The target is a DUF4253 domain-containing protein from Chitinophaga.

Target sequence: MSKVLLSFAAVTLLFSCTNFGKEVPISEQDRVLADSLHFDRSAISAIRTLTTVPLHSLGEDAGIEFEYNPKPEKYEQIRKKLRSAGYLLFKSEENYGNLPDQYAVIKSNDQFDIIRLKSTAAPNYDISNDSLLFRLHDWHNRYSLEILGAGNDWFEARIEHIPPADLEAFAREIHNFCPDIAEEGIGNVEDLVQELKDTKTLYLWWD

Its site combines the aromatic residues Y96, W154, Y203 and W205 with acidic ones, including D153, E184, E195, D198 and D207. The binder is a 70-residue minibinder that meets it mainly through its first helix.

Starting binder: NNRIRRAYLFNTGLVKRFVRKQERKVEELKQSGDATEEELAEAERVLALFEQSYDEVTEEFAEFERENPQ

All structures and binding effects here are computed and would need experimental confirmation. Each variant makes replacements in the binder and is compared with the working design, the best so far.

Binder K16 and K21 form salt bridges with target E184 and D153, respectively. Is K16Y/K21H predicted to bind more tightly than the starting design?

Result: No; predicted binding is far weaker, and no reliable pose emerges. Removing two positive charges facing acidic residues may be responsible, though their effects cannot be separated.

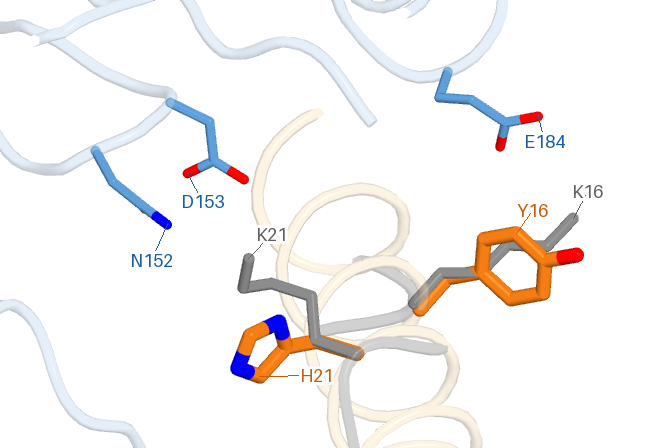
K16Y/K21H laid onto the earlier pose near target N152, D153 and E184, with old side chains gray, new ones orange and target residues blue. These views use one predicted model apiece and draw its polar contacts as dashes; some don't hold up in repeat predictions, and the text doesn't count them.

Say we make R6K/F10Y, where R6 pairs with target E195 and D198, and F10 rests against target Y203 and W205. Is a gain, a loss or no real change expected?

Result: A large predicted loss, with no dependable placement of the binder. Lysine keeps the charge but lacks arginine's broad hydrogen-bonding head, while tyrosine adds a hydroxyl to a nonpolar contact. Either could matter.

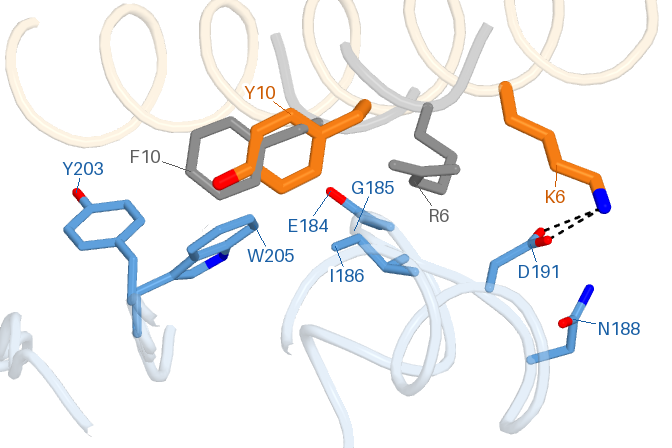
R6K/F10Y near target D191, Y203 and W205.

Up, down or flat: modelled binding after K16S alone, at the lysine paired with target E184?

Result: Far down, and the pose is uncertain. The starting design may depend on that salt bridge, or serine may destabilize the helix.

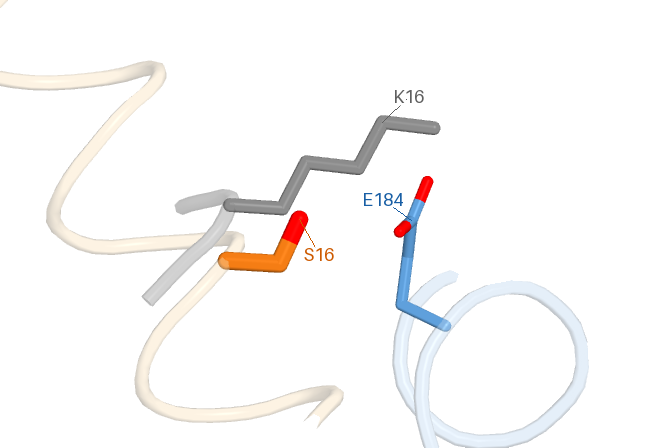
K16S beside target E184.

Binder L9 only grazes target E184 and G185, and N11 has no lasting contact. Which way is L9I/N11D predicted to shift affinity?

Result: Upward; affinity likely rises, and this becomes the working design. I9 settles against target I186, and D11 hydrogen-bonds to target Y96. Branched nonpolar packing and a carboxylate accepting tyrosine's hydroxyl could both contribute.

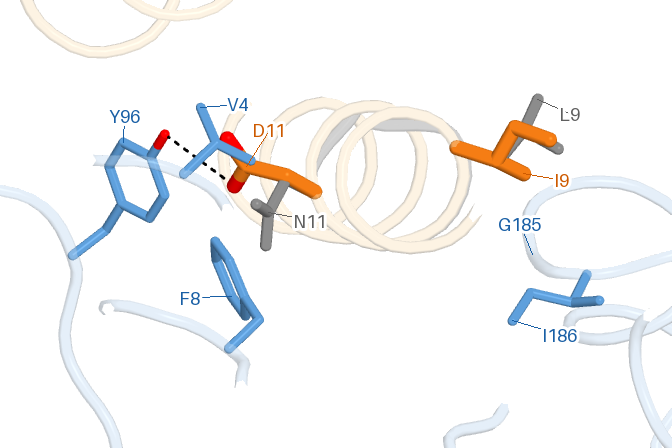
L9I/N11D near target Y96, G185 and I186.

Binder A7 makes no stable contact, while F10 lies against target Y203 and W205. Is A7M/F10Y predicted to bind more tightly than the working design?

Result: No; modelled binding is weaker. M7 finds no partner, and Y10 only brushes Y203. The hydroxyl may disturb the aromatic packing, although it is not tested alone.

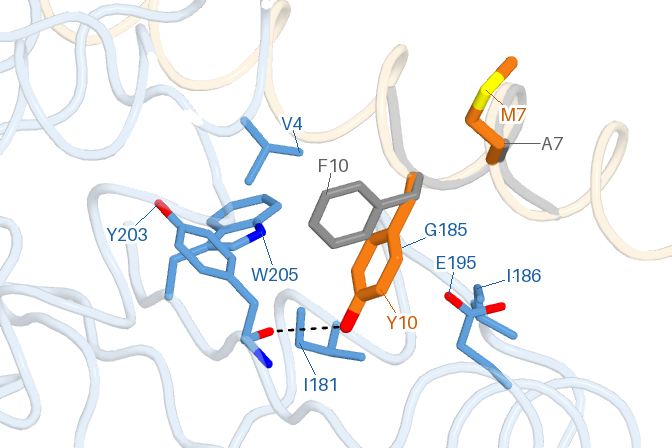
A7M/F10Y near target I186, Y203 and W205.

Say we try A7S/F10H at those same positions, one free and one against the target's aromatic pair. Gain, loss or no real change in predicted binding?

Result: A predicted loss. S7 makes no lasting contact, and H10 hardly reaches target Y203. A smaller, more polar ring probably covers this patch less well, though serine could also weaken the helix.

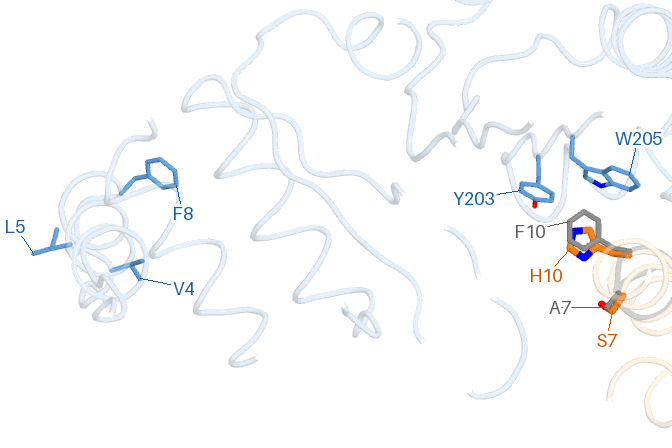
A7S/F10H near target Y203 and W205.

Binder R6 bridges to target E195 and D198, and L14 touches target Y203. Up, down or flat: computed binding after R6Q/L14N?

Result: Sharply down. Q6 hydrogen-bonds to target D191 and N14 to Y203, but R6's salt bridges vanish, as does the one between binder K16 and target E184. Despite further new contacts, neutral amides seem poor substitutes for charge pairing and nonpolar packing.

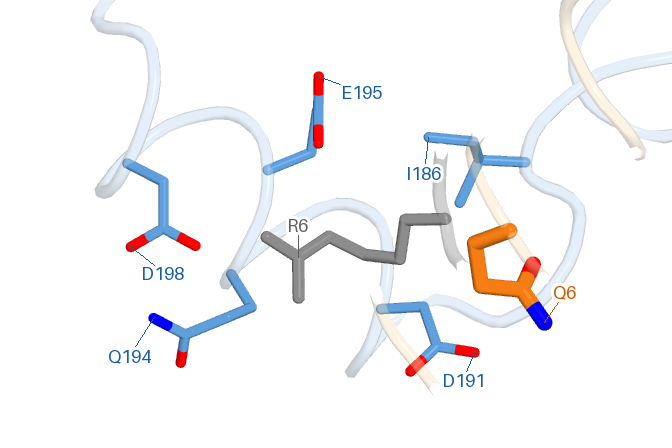
R6Q near target D191, E195 and D198.

Binder Y8 has no regular partner, whereas F10 meets target Y203 and W205. Predict the direction in which Y8I/F10Y shifts affinity.

Result: Downward; affinity likely drops. I8 stays free, Y10 keeps both aromatic contacts, and binder F50 moves from target Y96 to N95 and N98. These contacts do not clearly explain the drop, but every variant containing Y10 has fared worse.

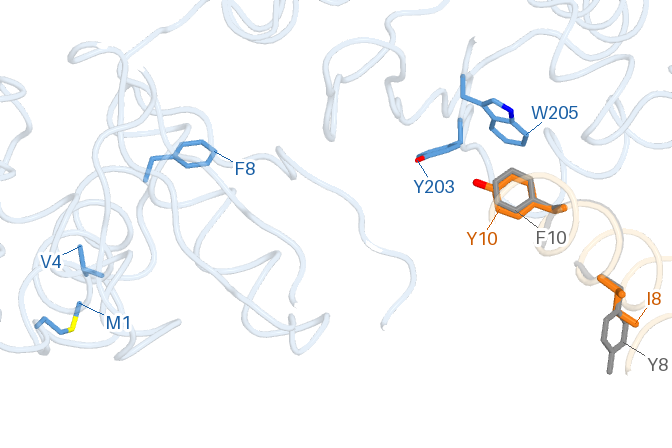
Y8I/F10Y near target Y203 and W205.

Binder V57, on the second helix, skims target Y96. Is V57I predicted to bind more tightly?

Result: No, modelled binding is essentially unchanged, so V57 stays. Isoleucine makes the same glancing contact, suggesting that its extra carbon adds little.

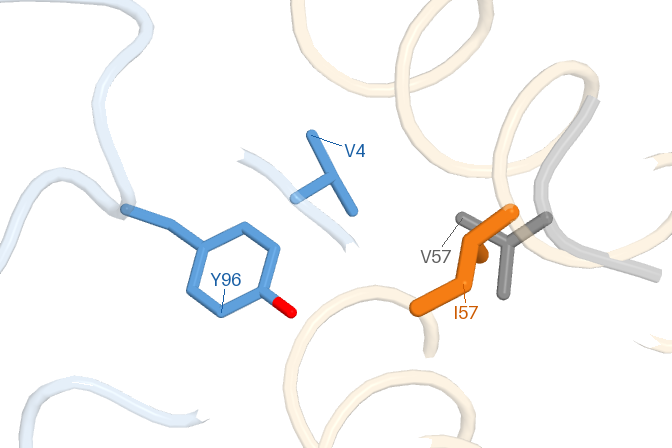
V57I near target Y96.

Say we introduce R17H, where R17 pairs with target D153, leans on W205 and hydrogen-bonds to the W206 backbone. Gain, loss or no real change in predicted binding?

Result: A predicted gain, and H17 is carried forward. It hydrogen-bonds to target D153 and D207 while still touching W205. Nearby, binder L14 gains contact with W205, and F18 trades target N95 and Y96 for W154. The compact ring may fit these polar and aromatic neighbors better than a long arginine.

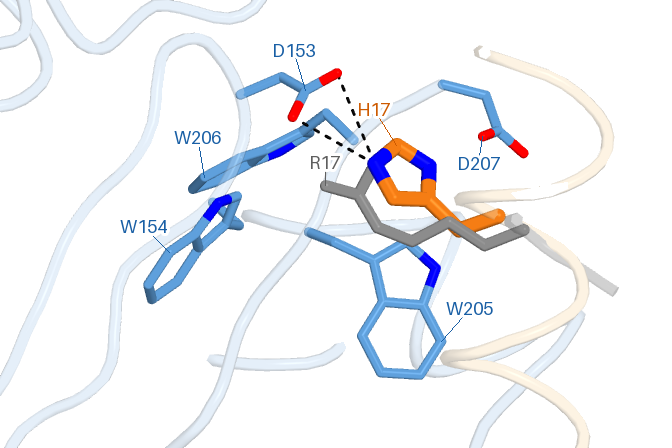
R17H among target D153, W205, W206 and D207.

Binder L14 now nestles against target Y96, Y203 and W205. Up, down or flat: modelled binding after L14F?

Result: Down. F14 retains those neighbors and adds target E94, so the contacts alone do not account for the decline. The larger, rigid ring may crowd a space that suits leucine.

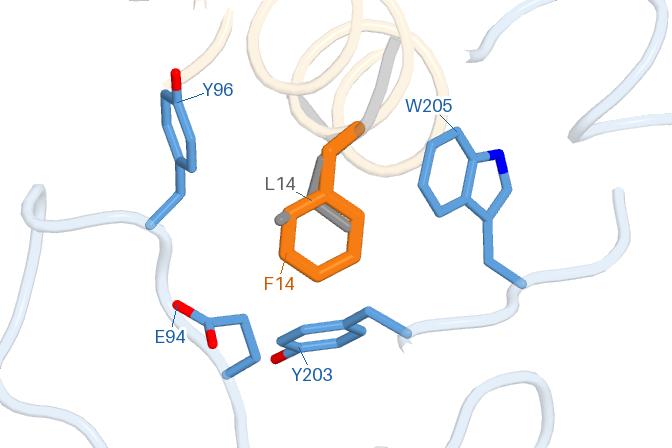
L14F among target E94, Y96, Y203 and W205.

Binder K16 pairs with target E184, and F18 lies against target E94 and W154. Which way is K16R/F18L expected to move affinity?

Result: Upward; affinity likely rises, and both replacements join the working design. R16 preserves the salt bridge, L18 touches target N95, and binder L14 reaches E94. A smaller residue at 18 may let the helix seat better, but arginine could also contribute.

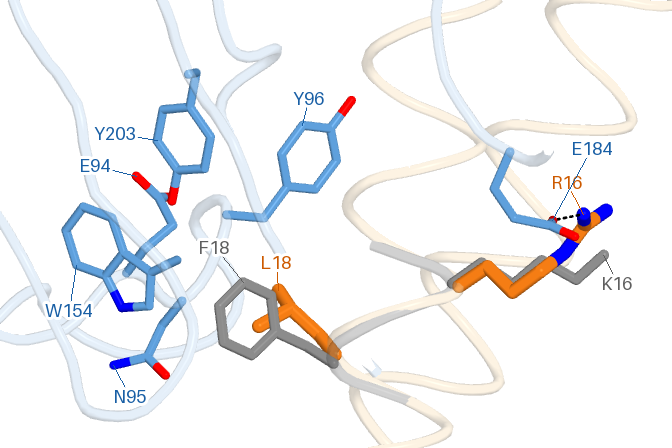
K16R/F18L near target E94, N95, W154 and E184.

Binder R16 holds the salt bridge to target E184, while Q52 makes no steady contact. Is R16A/Q52H predicted to bind more tightly?

Result: No, computed binding is about the same, and the working design stands. Neither new residue engages the target, so this bridge appears dispensable here. The contrast with K16S may reflect support from the improved interface, or alanine's greater preference for helices.

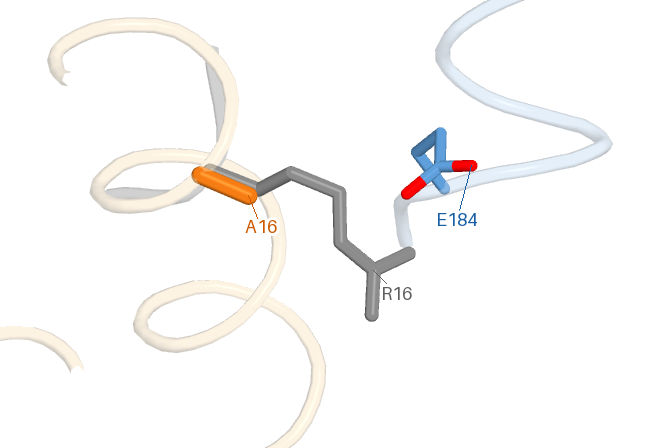
R16A beside target E184.

Say we make K21L, where K21 forms a salt bridge with target D153 and a hydrogen bond with N152. Is a gain, a loss or no real change expected?

Result: A predicted loss. Leucine only grazes D153 and can make neither polar interaction, which probably explains the decline.

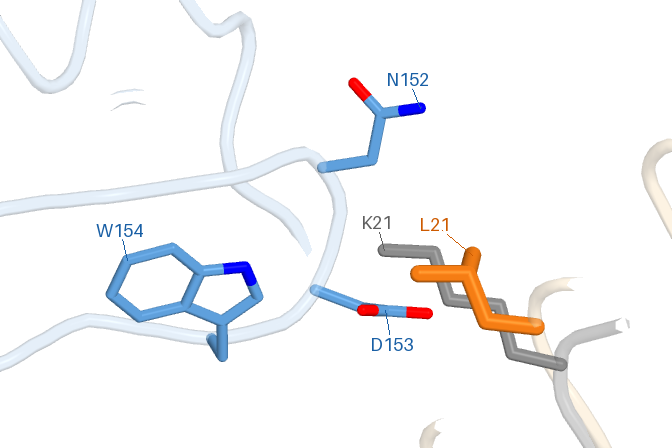
K21L near target N152, D153 and W154.

Binder G13 lightly touches target E184 and W205, and Q52 has no lasting partner. Up, down or flat: modelled binding after G13H/Q52E?

Result: Far down. E52 remains free, while H13 presses against target W205 and hydrogen-bonds to the E184 and G185 backbone. Binder R6, I9 and L14 lose packing with target E195, I186 and Y203, respectively. Histidine may wedge the helix away, though added negative charge at 52 could also hurt.

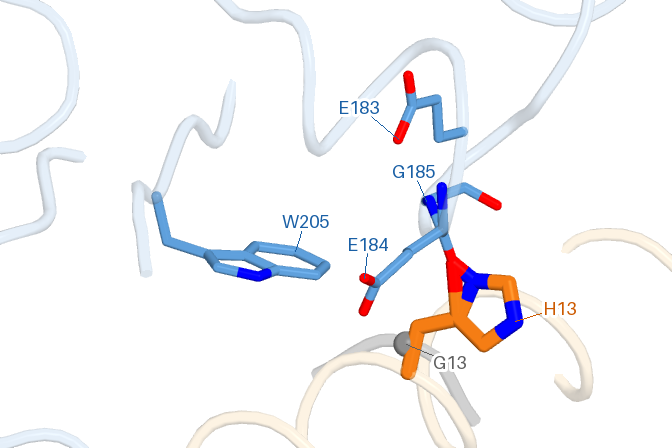
G13H near target E184, G185 and W205.

Binder I9 sits against target G185 and I186, whereas E59 has no stable contact. Predict the direction in which I9L/E59A shifts affinity.

Result: Neither direction; affinity is likely about unchanged, and the variant is not kept. L9 makes only light contact, A59 stays free, and binder V57 loses target Y96. This hints that D11 mattered more than I9 in their joint gain, although the surroundings have since changed.

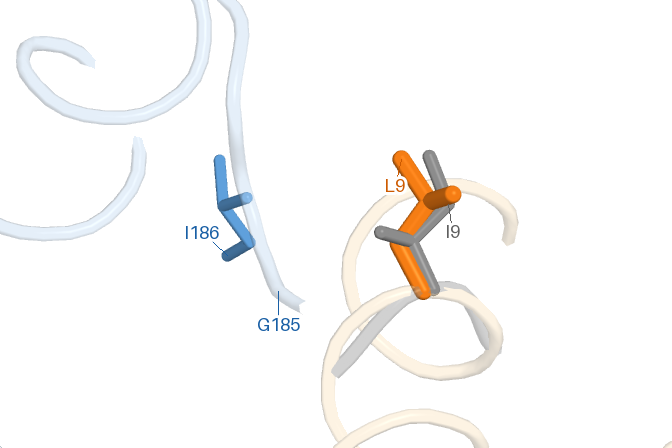
I9L beside target G185 and I186.

Binder R3 forms a salt bridge with target D198 and hydrogen-bonds to its backbone. Is R3Q predicted to bind more tightly?

Result: No, modelled binding is essentially unchanged, so R3 remains. Glutamine scarcely reaches D198. A bridge near the helix end may be too exposed to add much, especially with binder R6 pairing with the same residue.

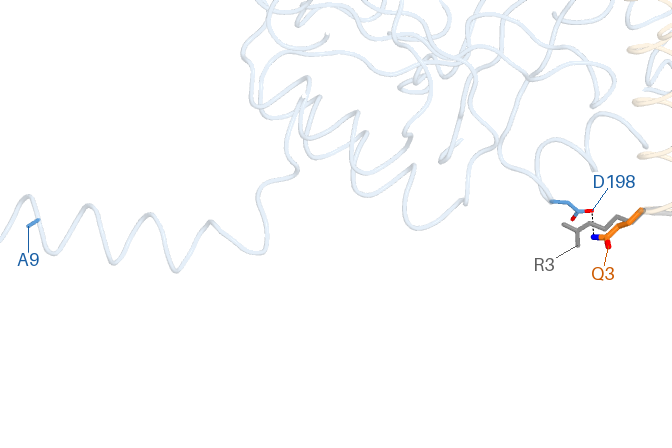
R3Q near target D198.

The best design overall carries L9I/N11D/K16R/R17H/F18L. It is predicted to bind far better than the start, with a confidently modelled interface.

Final binder: NNRIRRAYIFDTGLVRHLVRKQERKVEELKQSGDATEEELAEAERVLALFEQSYDEVTEEFAEFERENPQ

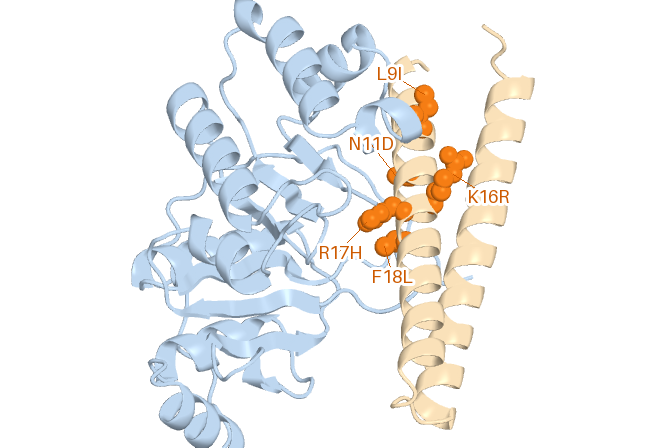
The final complex, with the target pale blue, the binder pale orange and side chains that differ from the start as orange spheres.

For this target, the predictions favor a close-fitting helix with binder F10 and L14 against target Y203 and W205, and a small residue, here glycine, at 13. Around that core, they favor H17 hydrogen-bonding to target D153 and D207, K21 pairing with D153, and probably R6 pairing with E195 and D198. Binder D11 facing target Y96 and leucine at 18 are also supported, although each arrived with another replacement. Binder positions 3, 9 and 57 tolerate the changes tried, and 16 can lose its charge in the improved design.

The predictions argue against phenylalanine at binder position 14 and leucine at 21. Less certainly, because these replacements came in pairs, they disfavor polar rings at 10, bulk at 13, asparagine at 14 and giving up arginine at 6. New contacts alone do not ensure better modelled binding, particularly when they displace the central packing.